Substitutions in a minibinder against a small secreted Streptomyces protein

The target is a small secreted protein from Streptomyces, or possibly one domain of it. The site lies mostly along its helices, with some adjoining loops, and mixes hydrophobic and polar side chains. The binder has 63 residues and forms two helices joined by a loop.

Target sequence: MNKKLAAAMSGGAVLMLVLSGCSGDETDEKASAWAKKVCDQWQPELKKIETANADIKRVASESSKPEDVQKTDSAAFGIMSESYRTMGAALQSAGIPPAKNGAATQAAAAKGFESTSKGYADLKAKMDALDPKDQPKFADGLKEVAGGLQEATKGGQDALAQLNAGGLDKAINNQKGCQVATAPAPQ

Starting binder: MSYLDLRREFERFMESYLALKEEYSEELDDDGGPGNSIPLRIVDNEFMTLDNIFQQIERFSDQ

A model of the two together, with the target as the first chain:
């Protein structure tokens, strides 16, 4: 076992679960149909999340004032919260996946996305409560947001781990609706 | 966990994540594997968001 993967159990375990989902499972027509329903709903939400993240990056890499950072991050976290909620609902509305323990897998994955959605809503509230006129205190508040962000994302990572453990990650990853329509591998 | 501990663990995890992603992406891209797939994009966006917040903290902490 790679020493880095073994040492990073809390973070590396999520990474291994996401990437190890290709364990030789055959493509199932029923699993592919289920995954298509999920991915058709996920794709617009992932684009919203990506756009929201680009806004956070924009104010991180410009000479933005704390008030502008506060407004931008708050709006972005609100979008991310709503998108994760919708992605969790998409798992439920697609029906029970055709996998061993499919109902339990669906419920656990949806719960994980819902937990991340709530986490982002809490981060939005945290951003709104910061005082942007006191820059040192605003920076301290952002440190608390960073810690809360790490906690908030655990639900989504657990959801992906549940889908992998249920053998559904390959069916999802094979769907064009879940894939980026971008050009070849980035430089 | 202190902020510095969080920052250090994030940097170590990001390095491991990028190395693992590079190792697996070539073998998986032909079959629509996780290289550019939705699950990997979710993880990418979560880490980039945290990295962007770290950059904002650095700007306002004057350090």
């Amino acid at each position: 076992m790679n020493k880095k993967l073994a040492a990073a159990m809390s973070g590396g375990a999520v990474l291994m679960l996401v990437l190890s989902g290709c364990s030789g499972d055959e493509t199932d027509e029923k699993a592919s149909a289920w995954a298509k329903k999920v991915c058709d709903q996920w794709q617009p939400e992932l684009k919203k999340i990506e756009t929201a993240n680009a806004d956070i990056k924009r104010v991180a890499s410009e000479s933005s004032k704390p008030e502008d950072v506060q407004k931008t991050d708050s709006a972005a976290f609100g979008i991310m919260s709503e998108s994760y909620r919708t992605m969790g609902a998409a798992l439920q509305s697609a029906g029970i996946p055709p996998a061993k323990n499919g109902a339990a897998t669906q419920a656990a994955a949806a719960k994980g996305f819902e937990s991340t959605s709530k986490g982002y809503a809490d981060l939005k509230a945290k951003m709104d409560a910061l005082d942007p006129k006191d820059q040192p205190k605003f920076a301290d508040g952002l440190k608390e947001v960073a810690g809360g962000l790490q906690e908030a994302t655990k639900g989504g990572q657990d959801a992906l781990a549940q889908l992998n453990a249920g053998g559904l990650d390959k069916a999802i990853n094979n769907q064009k609706g879940c894939q980026v329509a971008t050009a070849p591998a980035p430089q | 966990m202190s902020y510095l501990d969080l920052r250090r663990e994030f940097e170590r995890f990001m390095e491991s994540y990028l190395a693992l992603k590079e190792e697996y992406s070539e073998e998986l891209d032909d079959d629509g594997g996780p290289g550019n797939s939705i699950p990997l994009r979710i993880v990418d966006n979560e880490f980039m968001t945290l990295d962007n917040i770290f950059q904002q903290i650095e700007r306002f902490s004057d350090q």

All structures and effects described here come from computation, and none has been measured in an experiment. Each mutant is compared with the baseline, the best design up to that point.

What does S16T do in the binder's first helix? It is predicted to be tolerated, with no real change in affinity. Ser16 has no lasting contact with the target, and the slightly larger threonine only grazes target Leu5. The baseline stays.

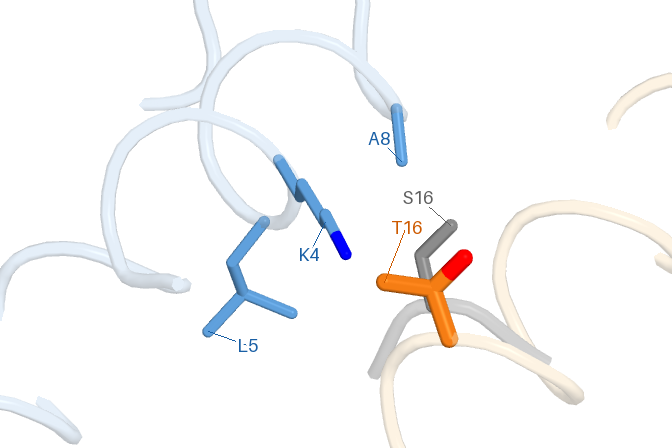
S16T near target Lys4, Leu5 and Ala8, with the old side chain gray, the new one orange and target residues blue. Only one of the repeated predictions is pictured each time, with dashes for its possible hydrogen bonds; some don't hold up in repeat predictions, and the text doesn't count them.

How does I57Q fare in the second helix? Predicted affinity is about the same, so isoleucine remains. Glutamine rests against target Leu142 and Lys143 just as isoleucine does, although the pose shifts. Its methylene groups may stand in for the hydrophobic side chain.

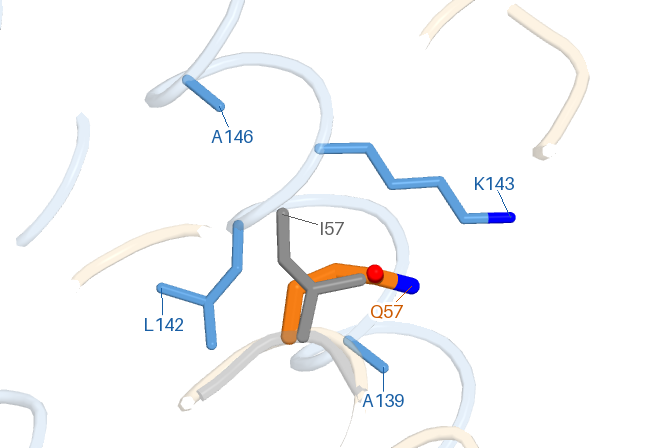
I57Q with target Ala139, Leu142, Lys143 and Ala146.

What follows from T49H, midway along the second helix? This mutant is predicted to bind more weakly and is set aside. Thr49 lies against target Leu149 and hydrogen-bonds to target Asn53 through side chain and backbone. Histidine loses the side-chain bond but reaches target Ile56, Phe77, Met80 and Tyr120, hydrogen-bonding to the last. The added contacts do not pay, perhaps because a bulky polar ring fits poorly among these largely hydrophobic residues.

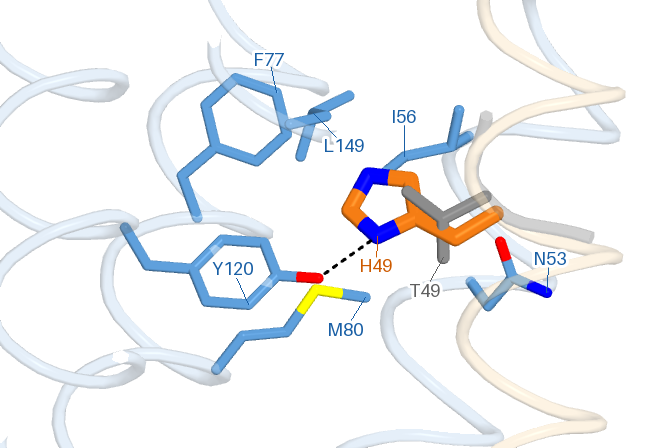
T49H with target Asn53, Ile56, Phe77, Met80, Tyr120 and Leu149.

What happens when E46Q removes a charge from the same helix? No appreciable change in affinity is expected, and glutamate stays. Glu46 hydrogen-bonds to target Tyr84 and Gln157 and touches target Thr153. Glutamine keeps all but the Tyr84 bond, suggesting that neither that bond nor the charge is essential.

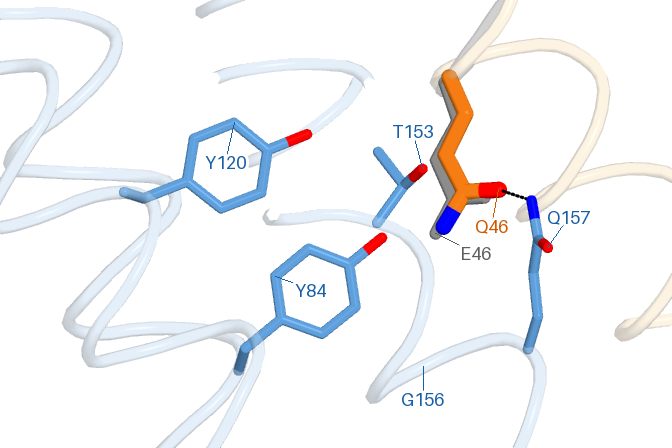
E46Q with target Tyr84, Thr153 and Gln157.

How does the second helix respond to L40P? The substitution is predicted to be tolerated, but brings no gain and is not kept. Neither residue holds a contact with the target. The pose shifts, and binder Arg41 gains a hydrogen bond to the backbone of target Gly177. Proline often disrupts helices, but probably fits here because the helix is just beginning.

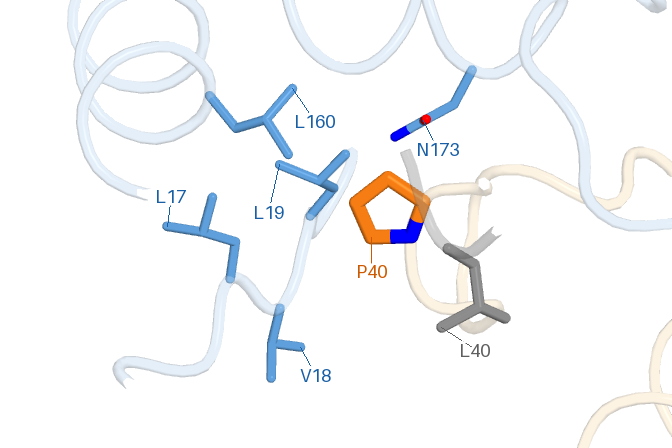
L40P with target Leu17, Val18, Leu19, Leu160 and Asn173.

What is the effect of N52E, further along that helix? The mutant is predicted to bind about as tightly as the baseline, which stands. Like asparagine, glutamate hydrogen-bonds to target Asn53 and touches target Lys57, but it loses contact with target Ile56. No salt bridge appears despite the neighboring lysine.

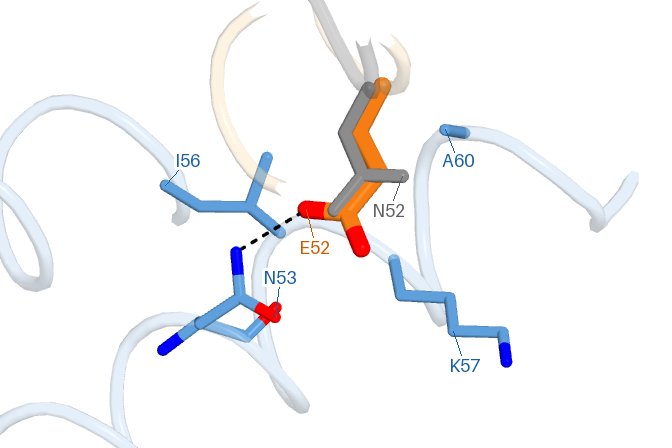
N52E with target Asn53, Ile56 and Lys57.

What does G33T do in the binder's loop? Its predicted effect is neutral, and glycine is retained. Threonine restricts the backbone more, and the pose shifts, but neither residue engages the target steadily.

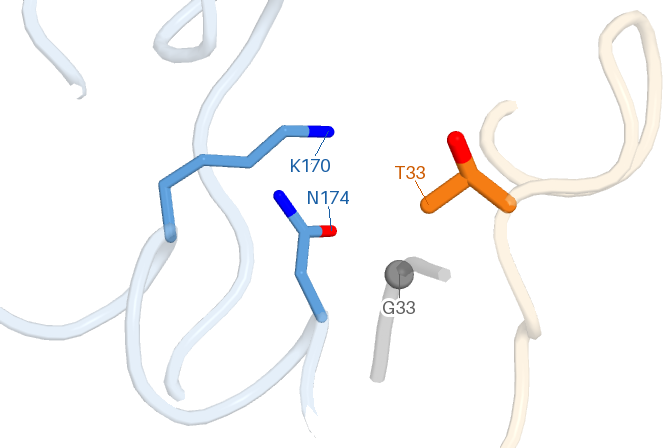
G33T near target Lys170 and Asn174, with the old binder overlaid on the new pose.

What comes of L20K in the first helix? Affinity is expected to stay much as it is, so the baseline is unchanged. Leu20 touches target Leu15, whereas lysine finds no steady partner in a shifted pose. That hydrophobic contact apparently contributes little.

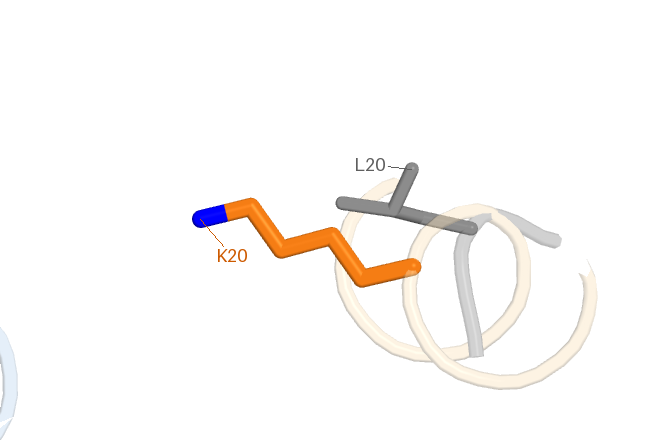
L20K, with the old binder overlaid on the new pose and no target residue close enough to draw.

How does I38V fare at the start of the second helix? It is predicted to be tolerated without benefit and is not adopted. Ile38 sits against target Trp42, Leu46 and Cys178. The shorter valine loses Leu46, while its backbone gains a hydrogen bond to target Asn173, which may compensate.

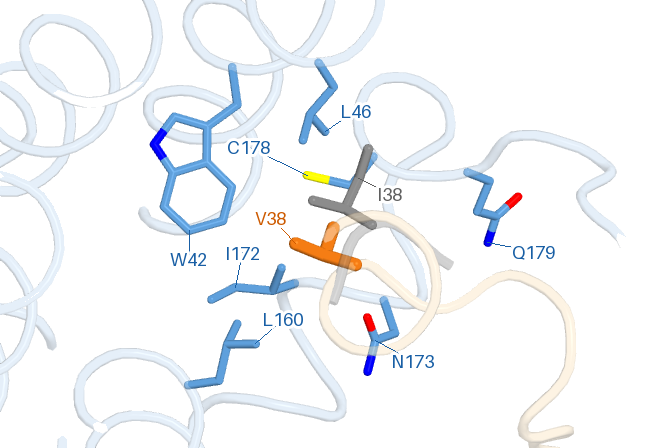
I38V with target Trp42, Leu46, Asn173 and Cys178.

What does F13R change in the first helix? This substitution is expected to enhance affinity, and the mutant becomes the baseline. Phe13 has no stable target contact, but arginine hydrogen-bonds to target Gln150 and Gln157. The pose shifts, and binder Glu9 also bonds to Gln150. A long side chain rich in hydrogen-bond donors seems to suit these amides, which phenylalanine cannot engage in that way.

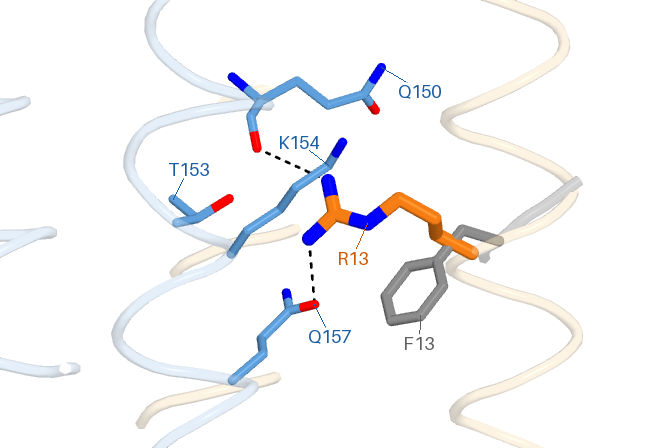
F13R with target Gln150, Thr153, Lys154 and Gln157, the old binder overlaid on the new pose.

What happens with R59Y, near the binder's C-terminus? Predicted affinity hardly moves, and arginine stays. Arg59 hydrogen-bonds to the backbone of target Val59, Glu62 and Ser64, while tyrosine merely brushes target Ser63 and Ser64. The contacts do not explain why this loss costs so little.

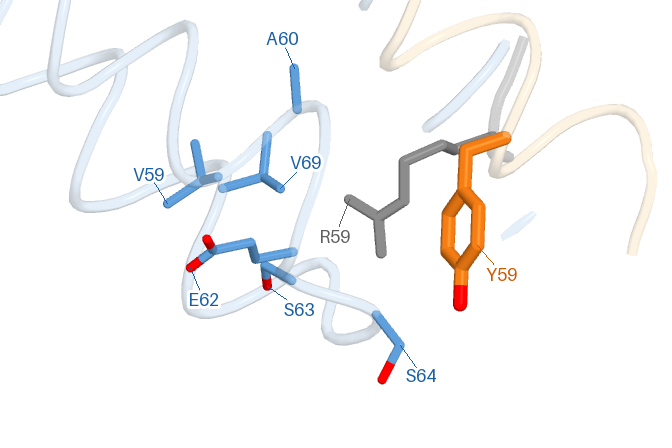
R59Y with target Val59, Glu62, Ser63 and Ser64.

How does L6V fare early in the first helix? It is predicted to be advantageous and joins F13R in the baseline. Leu6 lies against target Ala146, Gly147 and Gln150. Valine keeps the first two, and its backbone hydrogen-bonds to Gln150, while binder Glu9 loses its bond there. A shorter side chain may let the helix settle closer to the flat alanine and glycine surface.

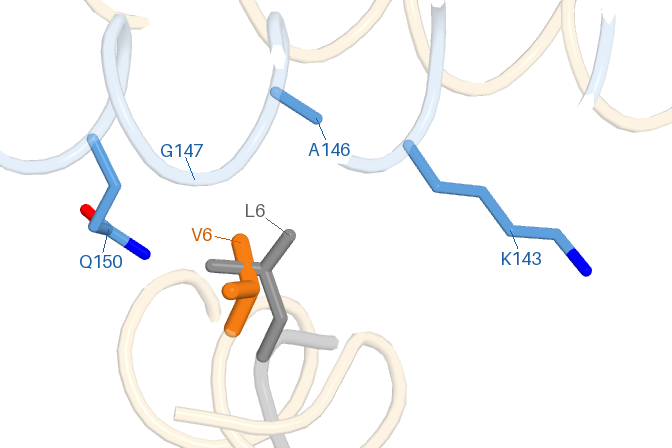
L6V with target Lys143, Ala146, Gly147 and Gln150.

What is the result of Q56L, late in the second helix? It is expected to reduce affinity, so glutamine is kept. Both residues touch target Ala60 and Val69, but only glutamine hydrogen-bonds to target Asp73 and the backbone of target Ile56. Leucine probably leaves these polar groups covered without a partner.

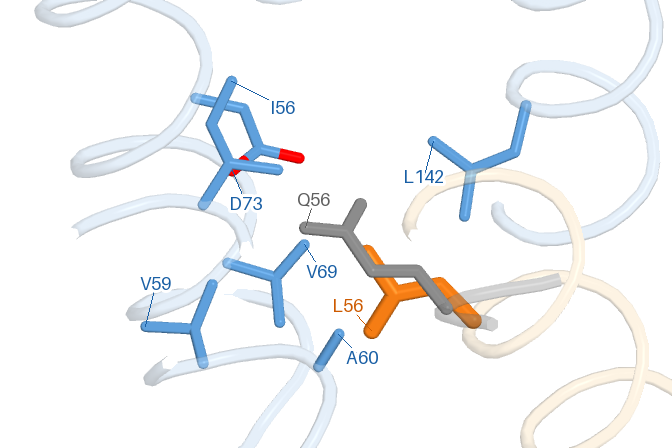
Q56L with target Ile56, Ala60, Val69 and Asp73.

What does I42L do in that helix? Binding is predicted to be essentially unchanged, and the baseline holds. Ile42 nestles among target Trp42, Leu46, Tyr84 and Met87. Its isomer leucine keeps only Leu46 and Met87, with hydrogen bonds gained and lost elsewhere. This hydrophobic patch seems to accept either shape.

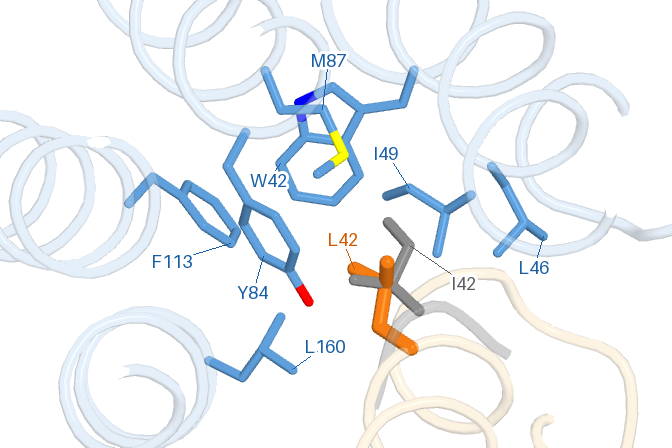
I42L with target Trp42, Leu46, Tyr84 and Met87.

And what about I53V, also in the second helix? The mutant is predicted to bind no more tightly or weakly to any real degree, and is not carried forward. Ile53 touches target Phe77, Ala146 and Leu149, while valine reaches only Leu149. New contacts elsewhere, including a hydrogen bond from binder Asn52 to target Asn53, may offset the loss.

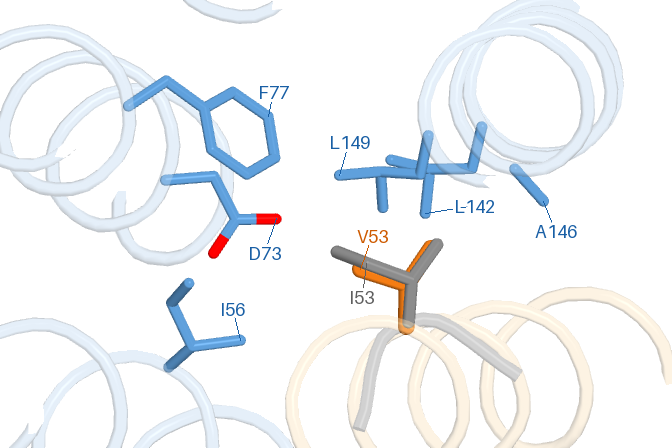
I53V with target Phe77, Ala146 and Leu149.

The best design overall carries F13R and L6V. It is predicted to bind far more tightly than the starting binder, and its interface is modelled with confidence.

Final binder: MSYLDVRREFERRMESYLALKEEYSEELDDDGGPGNSIPLRIVDNEFMTLDNIFQQIERFSDQ

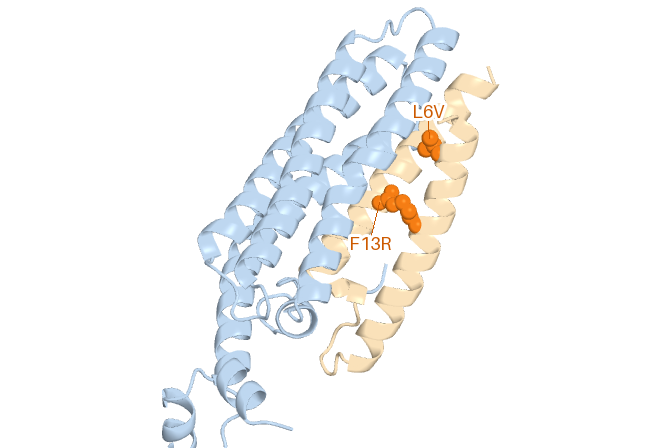
The final complex, with the target pale blue, the binder pale orange and the substituted side chains as orange spheres.

The predictions favor a binder whose second helix supplies most of the interface. Binder Ile38, Pro39 and Ile42 cover the hydrophobic patch around target Trp42, while binder Leu50, Ile53 and Phe60 follow the stretch around target Leu149 and Leu142. Similar aliphatic residues serve at binder positions 38, 42 and 53, and glutamine serves at 46 and 57. On the binder's first helix, the models prefer a compact valine at 6, facing target Ala146 and Gly147, and arginine at 13, reaching target Gln150 and Gln157.

They also favor a small hydrogen-bonding residue at binder position 49, beside target Asn53, and a polar amide at 56, beside target Asp73. The choices to avoid are a bulky histidine at 49 and a purely hydrophobic leucine at 56.